Engineer: The target is an HTH luxR-type domain-containing protein from Comamonas testosteroni: MLRERFKSLTPREFEALRYYVRGGSLAEIAERLNRSIKTVGSQKMTAMRKLEAKSNQELMAFCLNSGMFHQ

The starting design is an 86-residue minibinder: SEEELLKIAEEIIKEVAKGRTLDQLDKTVEEVKEKFKERIEKEEGKILSDEEIDEVWEDIFPFTIMMVLRVEEKNEKELEAKKKNQ

The predicted pose of the binder on its target:
């Protein structure tokens, strides 16, 4: 179920989530990726909708439990 | 198996993403998929349809993306270090 939801994410949505999981604020992520805060926020929000995460805490839990955001 | 497929993808990523940066992420992923298709067709001894390849690719897609991200980020850090030494 959760693994299937990750299949719908785009590469750029994975990119944004990767930095978010590492503790980055939207502003820090935007600077790192050379994008506007608005664009990064949209990418994160879209990823949250696709994963059906209802909060930042739930989003973080989904990413960490997936096993994809670890080395 | 999934582990075997991921090992194949990892080998291809090391080749395709060599020296690339995160601005090339989408292009790198497309090229990895094409080489992955070629590798699987060679192992199966037949030409696979787009649907057949998409099914196999879909199973490993999230992990493949994360591997590309790690490699291209590493490449960016190495290039930044070289610029600071100039």
């Amino acid at each position: 179920m959760l693994r299937e939801r990750f299949k719908s994410l785009t590469p750029r949505e994975f990119e944004a989530l990767r930095y978010y999981v590492r503790g980055g604020s939207l502003a820090e992520i935007a600077e790192r990726l050379n994008r506007s805060i608005k664009t990064v926020g949209s990418q994160k929000m879209t990823a949250m909708r696709k994963l059906e995460a209802k909060s930042n805490q739930e989003l973080m839990a989904f990413c960490l439990n997936s096993g994809m955001f670890h080395q | 198996s999934e582990e075997e497929l991921l090992k194949i993808a990892e080998e291809i990523i090391k080749e395709v993403a060599k020296g690339r940066t995160l601005d090339q992420l989408d292009k790198t992923v497309e090229e990895v998929k094409e080489k992955f298709k070629e590798r699987i067709e060679k192992e199966e001894g037949k030409i696979l349809s787009d649907e057949e390849i998409d099914e196999v690719w879909e199973d490993i897609f999230p992990f493949t993306i994360m591997m590309v991200l790690r490699v291209e980020e590493k490449n960016e850090k190495e290039l930044e270090a070289k610029k600071k030494n100039q």

Where do they meet?

Analyst: The target offers a hydrophobic patch of Phe6, Pro11, Phe14, Met68 and Phe69, bordered by charged residues including Lys7, Arg12, Glu15, Arg18 and Arg22. The binder covers it mainly with helix 3, helped by helix 2 and the preceding loop. All structures and binding changes here are computed, not measured. Each variant is compared with the template, the best binder so far.

Engineer: Binder Leu22, in the loop, makes a backbone hydrogen bond to target Arg12, and Asp26, in helix 2, forms a salt bridge with it. Claim: L22Q/D26E and the template bind about equally. True or false?

Analyst: False; the variant is predicted to bind far worse. It has no reliable pose. The longer glutamate may misplace the charge, but either substitution could be responsible.

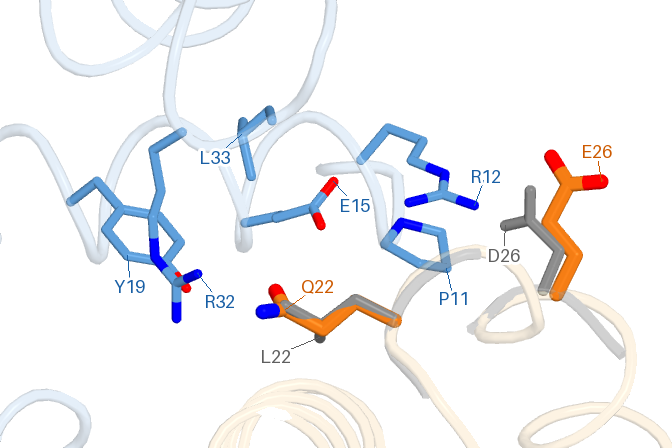
L22Q/D26E overlaid on the template's pose near target Arg12 and Glu15, with old side chains gray, new ones orange and target residues blue. Here and below, any dashes link polar atoms that lie close in one sampled model; only those that persist from model to model count as bonds in the text.

Engineer: In helix 3, Pro62 packs against target Phe6, Lys7, Phe14 and Met68, and Leu69 against target Phe14, Glu15 and Arg18. Is P62L/L69F harmful or helpful?

Analyst: Very harmful, the prediction suggests, with no convincing placement. Both side chains grow, so they may crowd the patch.

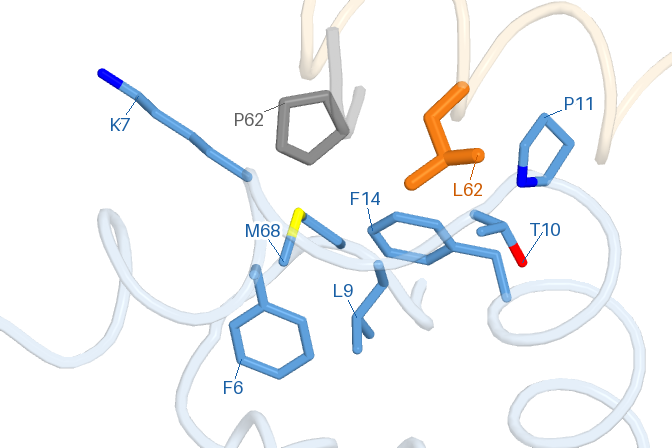
P62L overlaid on the template's pose, near target Phe6, Lys7, Phe14 and Met68.

Engineer: Binder Phe63 rests on target Met68. Glu73 forms salt bridges with target Arg18, Arg22 and Arg32 and hydrogen-bonds to Tyr19. Imagine F63L/E73N: how would its affinity compare?

Analyst: Predicted affinity is much lower, and the pose is uncertain. Losing a negative charge among arginines is the likelier cause.

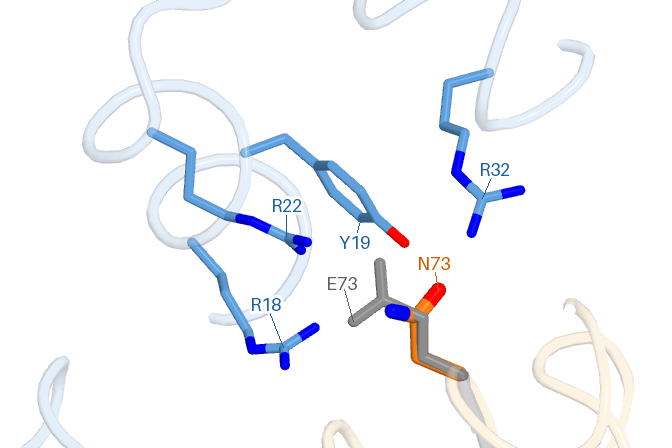
E73N overlaid on the template's pose, near target Arg18, Tyr19, Arg22 and Arg32.

Engineer: Binder Met66 contacts target Phe14, Arg18, Met68 and Phe69, while Arg70 hydrogen-bonds to the target's Met68 backbone. Is M66V/R70H predicted to bind more strongly?

Analyst: No, it appears far weaker, without a dependable pose. Valine is short and suits helices poorly, so it may not fill methionine's space, though histidine could contribute.

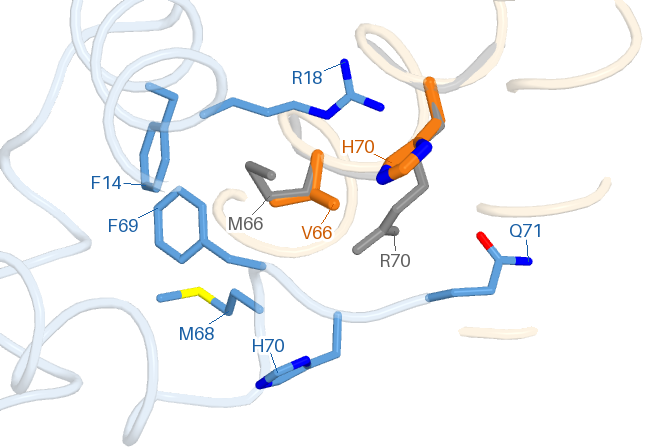
M66V/R70H overlaid on the template's pose, near target Phe14, Arg18, Met68 and Phe69.

Engineer: Binder Phe61 lies against target Pro11, and Phe63 against Met68. Can F61Y/F63Y out-bind the template?

Analyst: Yes, by a large predicted margin, and it becomes the template. Tyr63 stays on target Met68, while Tyr61 packs on target Lys7 and hydrogen-bonds to the Leu9 backbone. Its hydroxyl plausibly anchors the ring, although the substitutions are not tested separately.

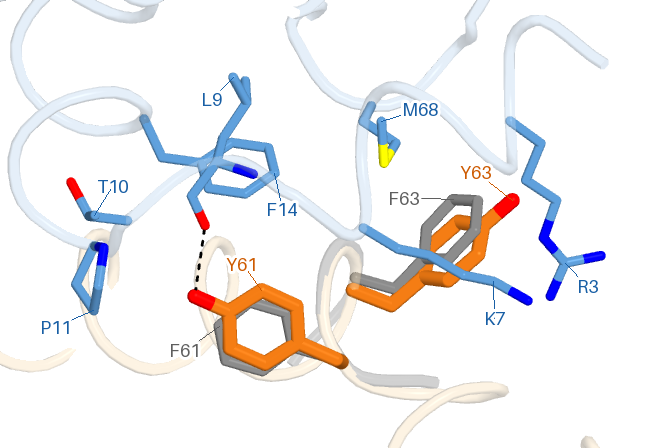
F61Y/F63Y near target Lys7, Leu9, Pro11 and Met68.

Engineer: Also in helix 3, Glu58 grazes target Lys7, and Glu76 has no steady partner in this template. Does E58Q/E76D strengthen binding?

Analyst: No, predicted binding stays about the same, so the template stands. Both positions remain peripheral, which probably explains it. Binder Arg70 loses its bond to target Met68 without evident cost.

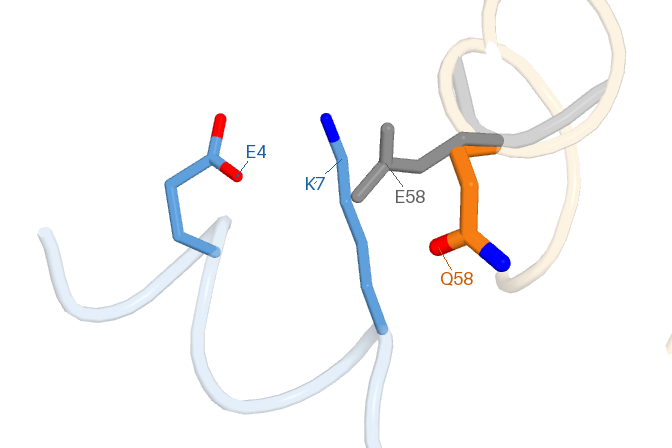
E58Q near target Glu4 and Lys7.

Engineer: Leu22 bonds through its backbone to target Arg12, and Ile65, in helix 3, packs on target Pro11 and Phe14. Claim: L22F/I65M binds about as well as the template. True or false?

Analyst: False; it is predicted to bind worse. Both keep those contacts, and Phe22 adds target Tyr19 and Leu33. However, binder Asp23 loses its backbone bond to target Arg12, and Glu73 its bond to Tyr19. The added packing may come with a poorer overall fit.

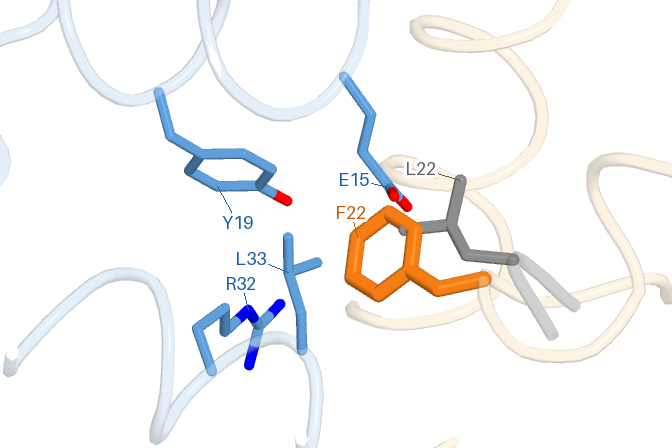
L22F near target Glu15, Tyr19, Arg32 and Leu33.

Engineer: Glu2, in helix 1, forms a salt bridge with target Arg3, and Tyr63 sits on target Met68. Is E2W/Y63T harmful or helpful?

Analyst: Neither, by the prediction, and the template stays. Trp2 finds no lasting partner and Thr63 only brushes target Met68. Apparently neither that bridge nor a ring at 63 is essential.

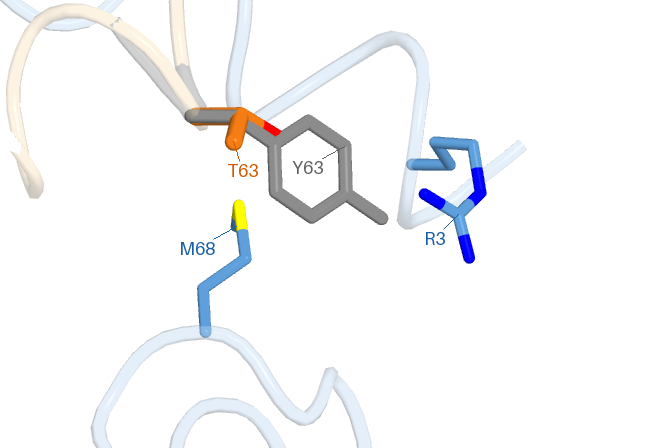
Y63T near target Arg3 and Met68.

Engineer: Val29, in helix 2, packs on target Pro11, while Glu76 has no steady contact. With V29F/E76W, how would affinity compare?

Analyst: It is computed to be much lower. Phe29 still meets target Pro11 and Trp76 reaches Arg32, while binder Arg70 loses its bond to Met68. Crowding is possible, but the contacts don't explain so large a drop.

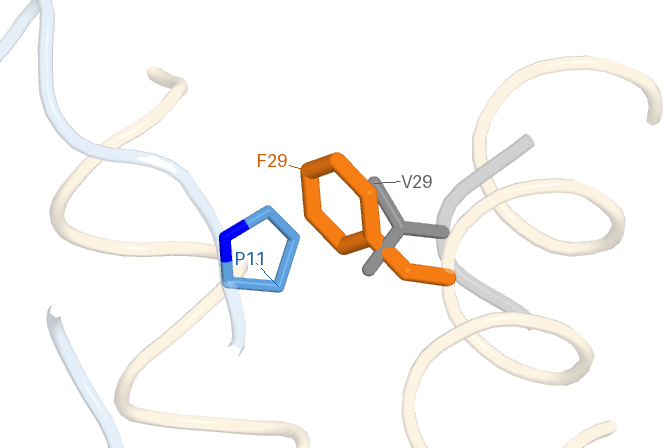
V29F beside target Pro11.

Engineer: Glu58 skims target Lys7, and Tyr63 packs on target Met68. Is E58Q/Y63L predicted to bind more strongly?

Analyst: Yes, it appears stronger and becomes the template. The contacts are unchanged, so the reason is unclear. E58Q made no difference alongside E76D, hinting that leucine, a good helix former, suits the spot by target Met68.

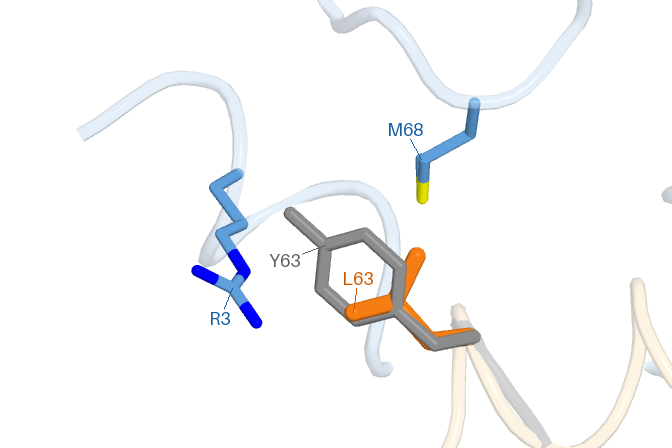
Y63L near target Arg3 and Met68.

Engineer: Binder Ile65 covers target Pro11 and Phe14, and Met66 touches target Phe14, Arg18, Met68 and Phe69. Can I65V/M66F out-bind the template?

Analyst: No, it falls short in the prediction. Both keep their partners, and binder Tyr61 gains target Phe14. Shape may be the problem: valine fills less space than isoleucine, and phenylalanine is less adaptable than methionine.

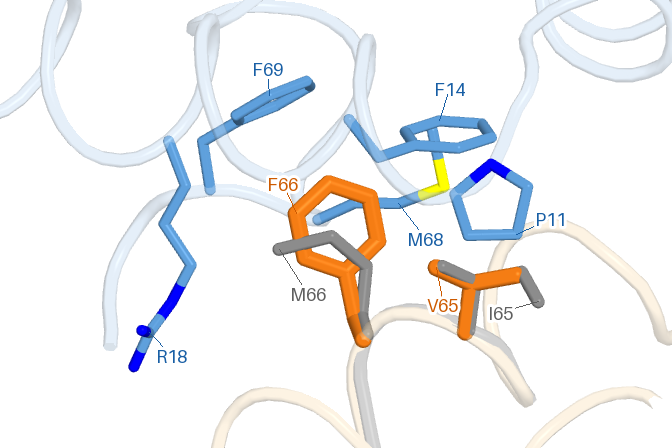
I65V/M66F near target Pro11, Phe14, Arg18, Met68 and Phe69.

Engineer: Binder Leu22 has its backbone bond to target Arg12. Arg70 bonds to the target's Met68 backbone and lies near target Arg18. Does L22S/R70D strengthen binding?

Analyst: Yes, predicted binding strengthens, and this is the new template. Ser22 keeps the backbone bond, and Asp70 forms a salt bridge with target Arg18. Binder Tyr61 gains target Phe14, while Glu73 loses its bond to Tyr19. Turning repulsion into attraction is an appealing explanation, but serine may share the credit.

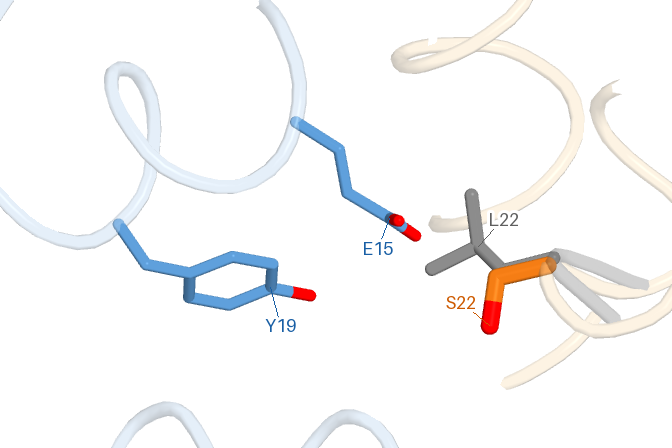
L22S near target Glu15 and Tyr19.

Engineer: Loop residue Asp23 makes a backbone bond to target Arg12, and Gln58 hardly meets target Lys7. Claim: D23E/Q58D and the template bind about equally. True or false?

Analyst: True, the predictions are about equal, so the template remains. Glu23 keeps both the charge and the backbone bond, and Asp58 stays marginal, so presumably little changes.

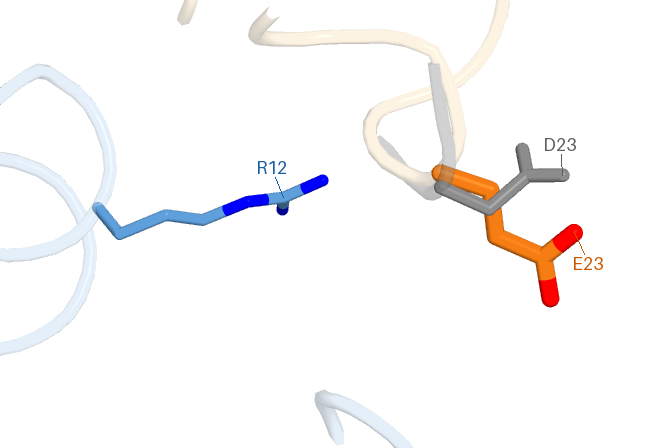
D23E beside target Arg12.

Engineer: Binder Leu69 packs on target Phe14, Glu15 and Arg18, and Asp70 pairs with that arginine. Is L69R/D70F harmful or helpful?

Analyst: Very harmful, as modelled, and no trustworthy pose emerges. The pair puts positive charge near target Arg18 and removes an acid, probably spoiling both packing and charge balance.

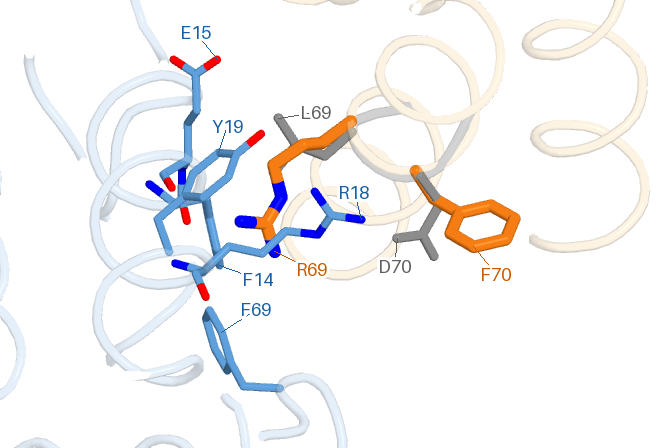
L69R/D70F overlaid on the template's pose, near target Phe14, Glu15 and Arg18.

Engineer: Ile65 rests on target Pro11 and Phe14, with Asp70 bridging to target Arg18. Picture the template with I65N/D70L: how does affinity compare?

Analyst: Expected affinity is far lower, again with an unsettled pose. Polar asparagine likely suits the hydrophobic patch poorly, and leucine cannot form the salt bridge.

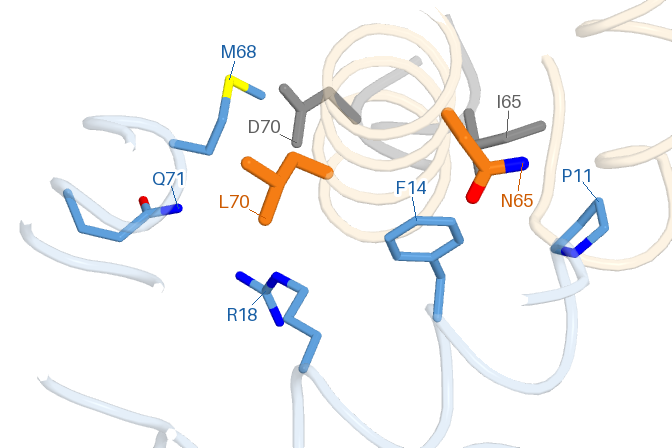
I65N/D70L near target Pro11, Phe14 and Arg18.

Engineer: Ile65 has those same partners, and Glu73 forms salt bridges with target Arg18 and Arg22. Is I65M/E73A predicted to bind more strongly?

Analyst: No, it appears weaker. Met65 keeps the packing, but Ala73 scarcely reaches target Arg18. Binder Ser22 gains a bond to target Glu15, while Asp23 loses its bond to Arg12. The missing bridges probably matter, though I65M also appeared in an earlier weaker variant.

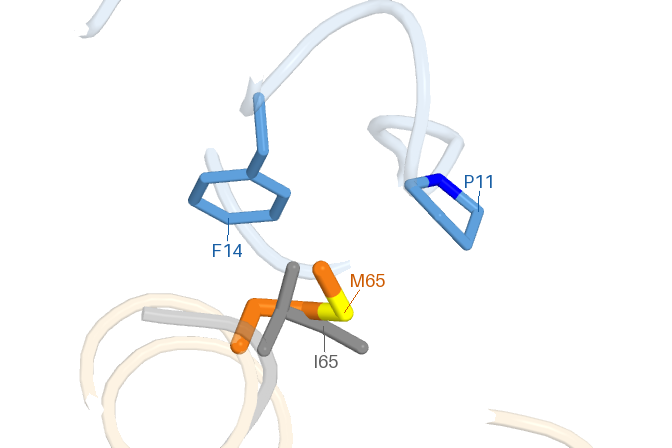
I65M near target Pro11 and Phe14.

Engineer: Binder Ser22 bonds to target Arg12 through its backbone. Tyr61 packs on target Lys7 and Phe14 and bonds to the Leu9 backbone. Can S22L/Y61R out-bind the template?

Analyst: No, it is predicted to fall far short. Arg61 bonds to the backbone of target Lys7 and Leu9 but loses the ring's packing. Leu22 packs on target Pro11 and Arg12, yet the loop's backbone bonds and some helix 2 contacts disappear. Earlier templates tolerated Leu22, so I suspect mainly the lost ring.

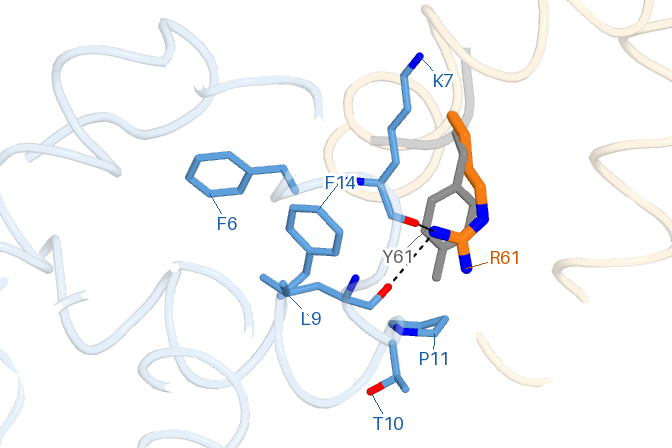
Y61R near target Lys7, Leu9 and Phe14.

Engineer: Ser22 has that backbone bond to target Arg12, and binder Leu69 lies on target Phe14, Glu15 and Arg18. Does S22Y/L69M strengthen binding?

Analyst: No, computed binding gets weaker. Both keep their contacts, but binder Tyr61 leaves target Phe14, and Met66 swaps packing on Arg18 for a backbone bond. Either substitution may nudge helix 3 out of its best fit.

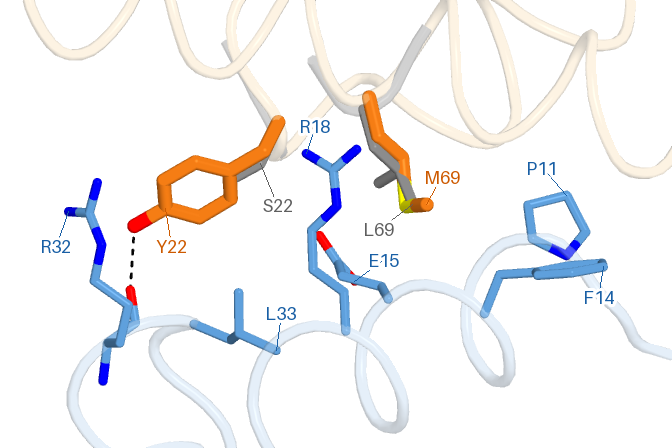
S22Y/L69M near target Phe14, Glu15, Arg18 and Leu33.

Engineer: Binder Leu63 touches target Met68, and Leu69 touches target Phe14, Glu15 and Arg18. Claim: L63F/L69V binds about as well as the template. True or false?

Analyst: False; it is predicted to bind far worse. Phe63 stays on target Met68, but Val69 no longer reaches Phe14. Binder Tyr61 also loses Phe14, Met66 loses Met68, and Lys77 approaches the like-charged target Arg22. The shorter valine plausibly loosens the central packing.

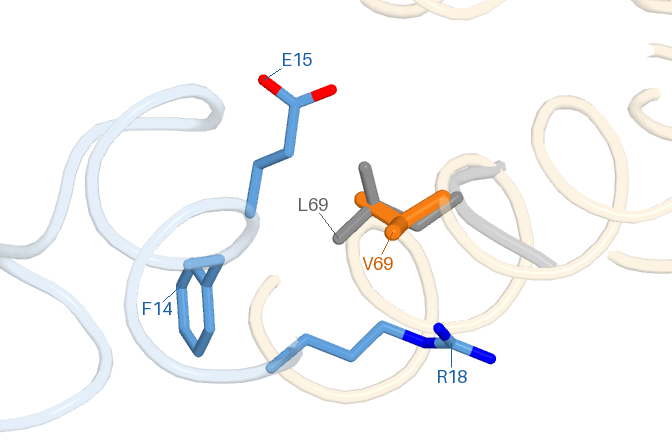
L69V near target Phe14, Glu15 and Arg18.

Engineer: Which design comes out best?

Analyst: The template carrying L22S/E58Q/F61Y/F63L/R70D, which has a confidently modelled interface and is predicted to bind far better than the start: SEEELLKIAEEIIKEVAKGRTSDQLDKTVEEVKEKFKERIEKEEGKILSDEEIDEVWQDIYPLTIMMVLDVEEKNEKELEAKKKNQ

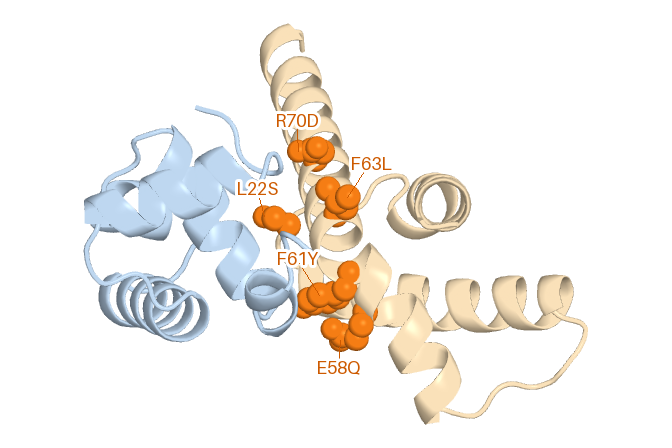
The final complex, with the target pale blue, the binder pale orange and side chains that differ from the start as orange spheres.

Engineer: So what does this target want from a binder?

Analyst: The predictions favor a closely fitted hydrophobic face on helix 3: Pro62, Ile65, Met66 and Leu69 around target Phe14, with Leu63 on target Met68. They favor tyrosine at 61, which both packs and bonds to the target backbone, and acids at 70 and 73 facing target Arg18 and Arg22.

Nearby, the best design keeps a small serine at 22, loop backbone bonds and Asp26 directed at target Arg12, Leu25 and Val29 on target Pro11, and Asp59 paired with target Lys7. Binder positions 2 and 58 look permissive.

Substitutions came in pairs, so individual blame is tentative. Still, the predictions argue against resizing the central hydrophobic side chains or making them polar, placing rings at 22 or 29, and removing the acids that face the target's arginines.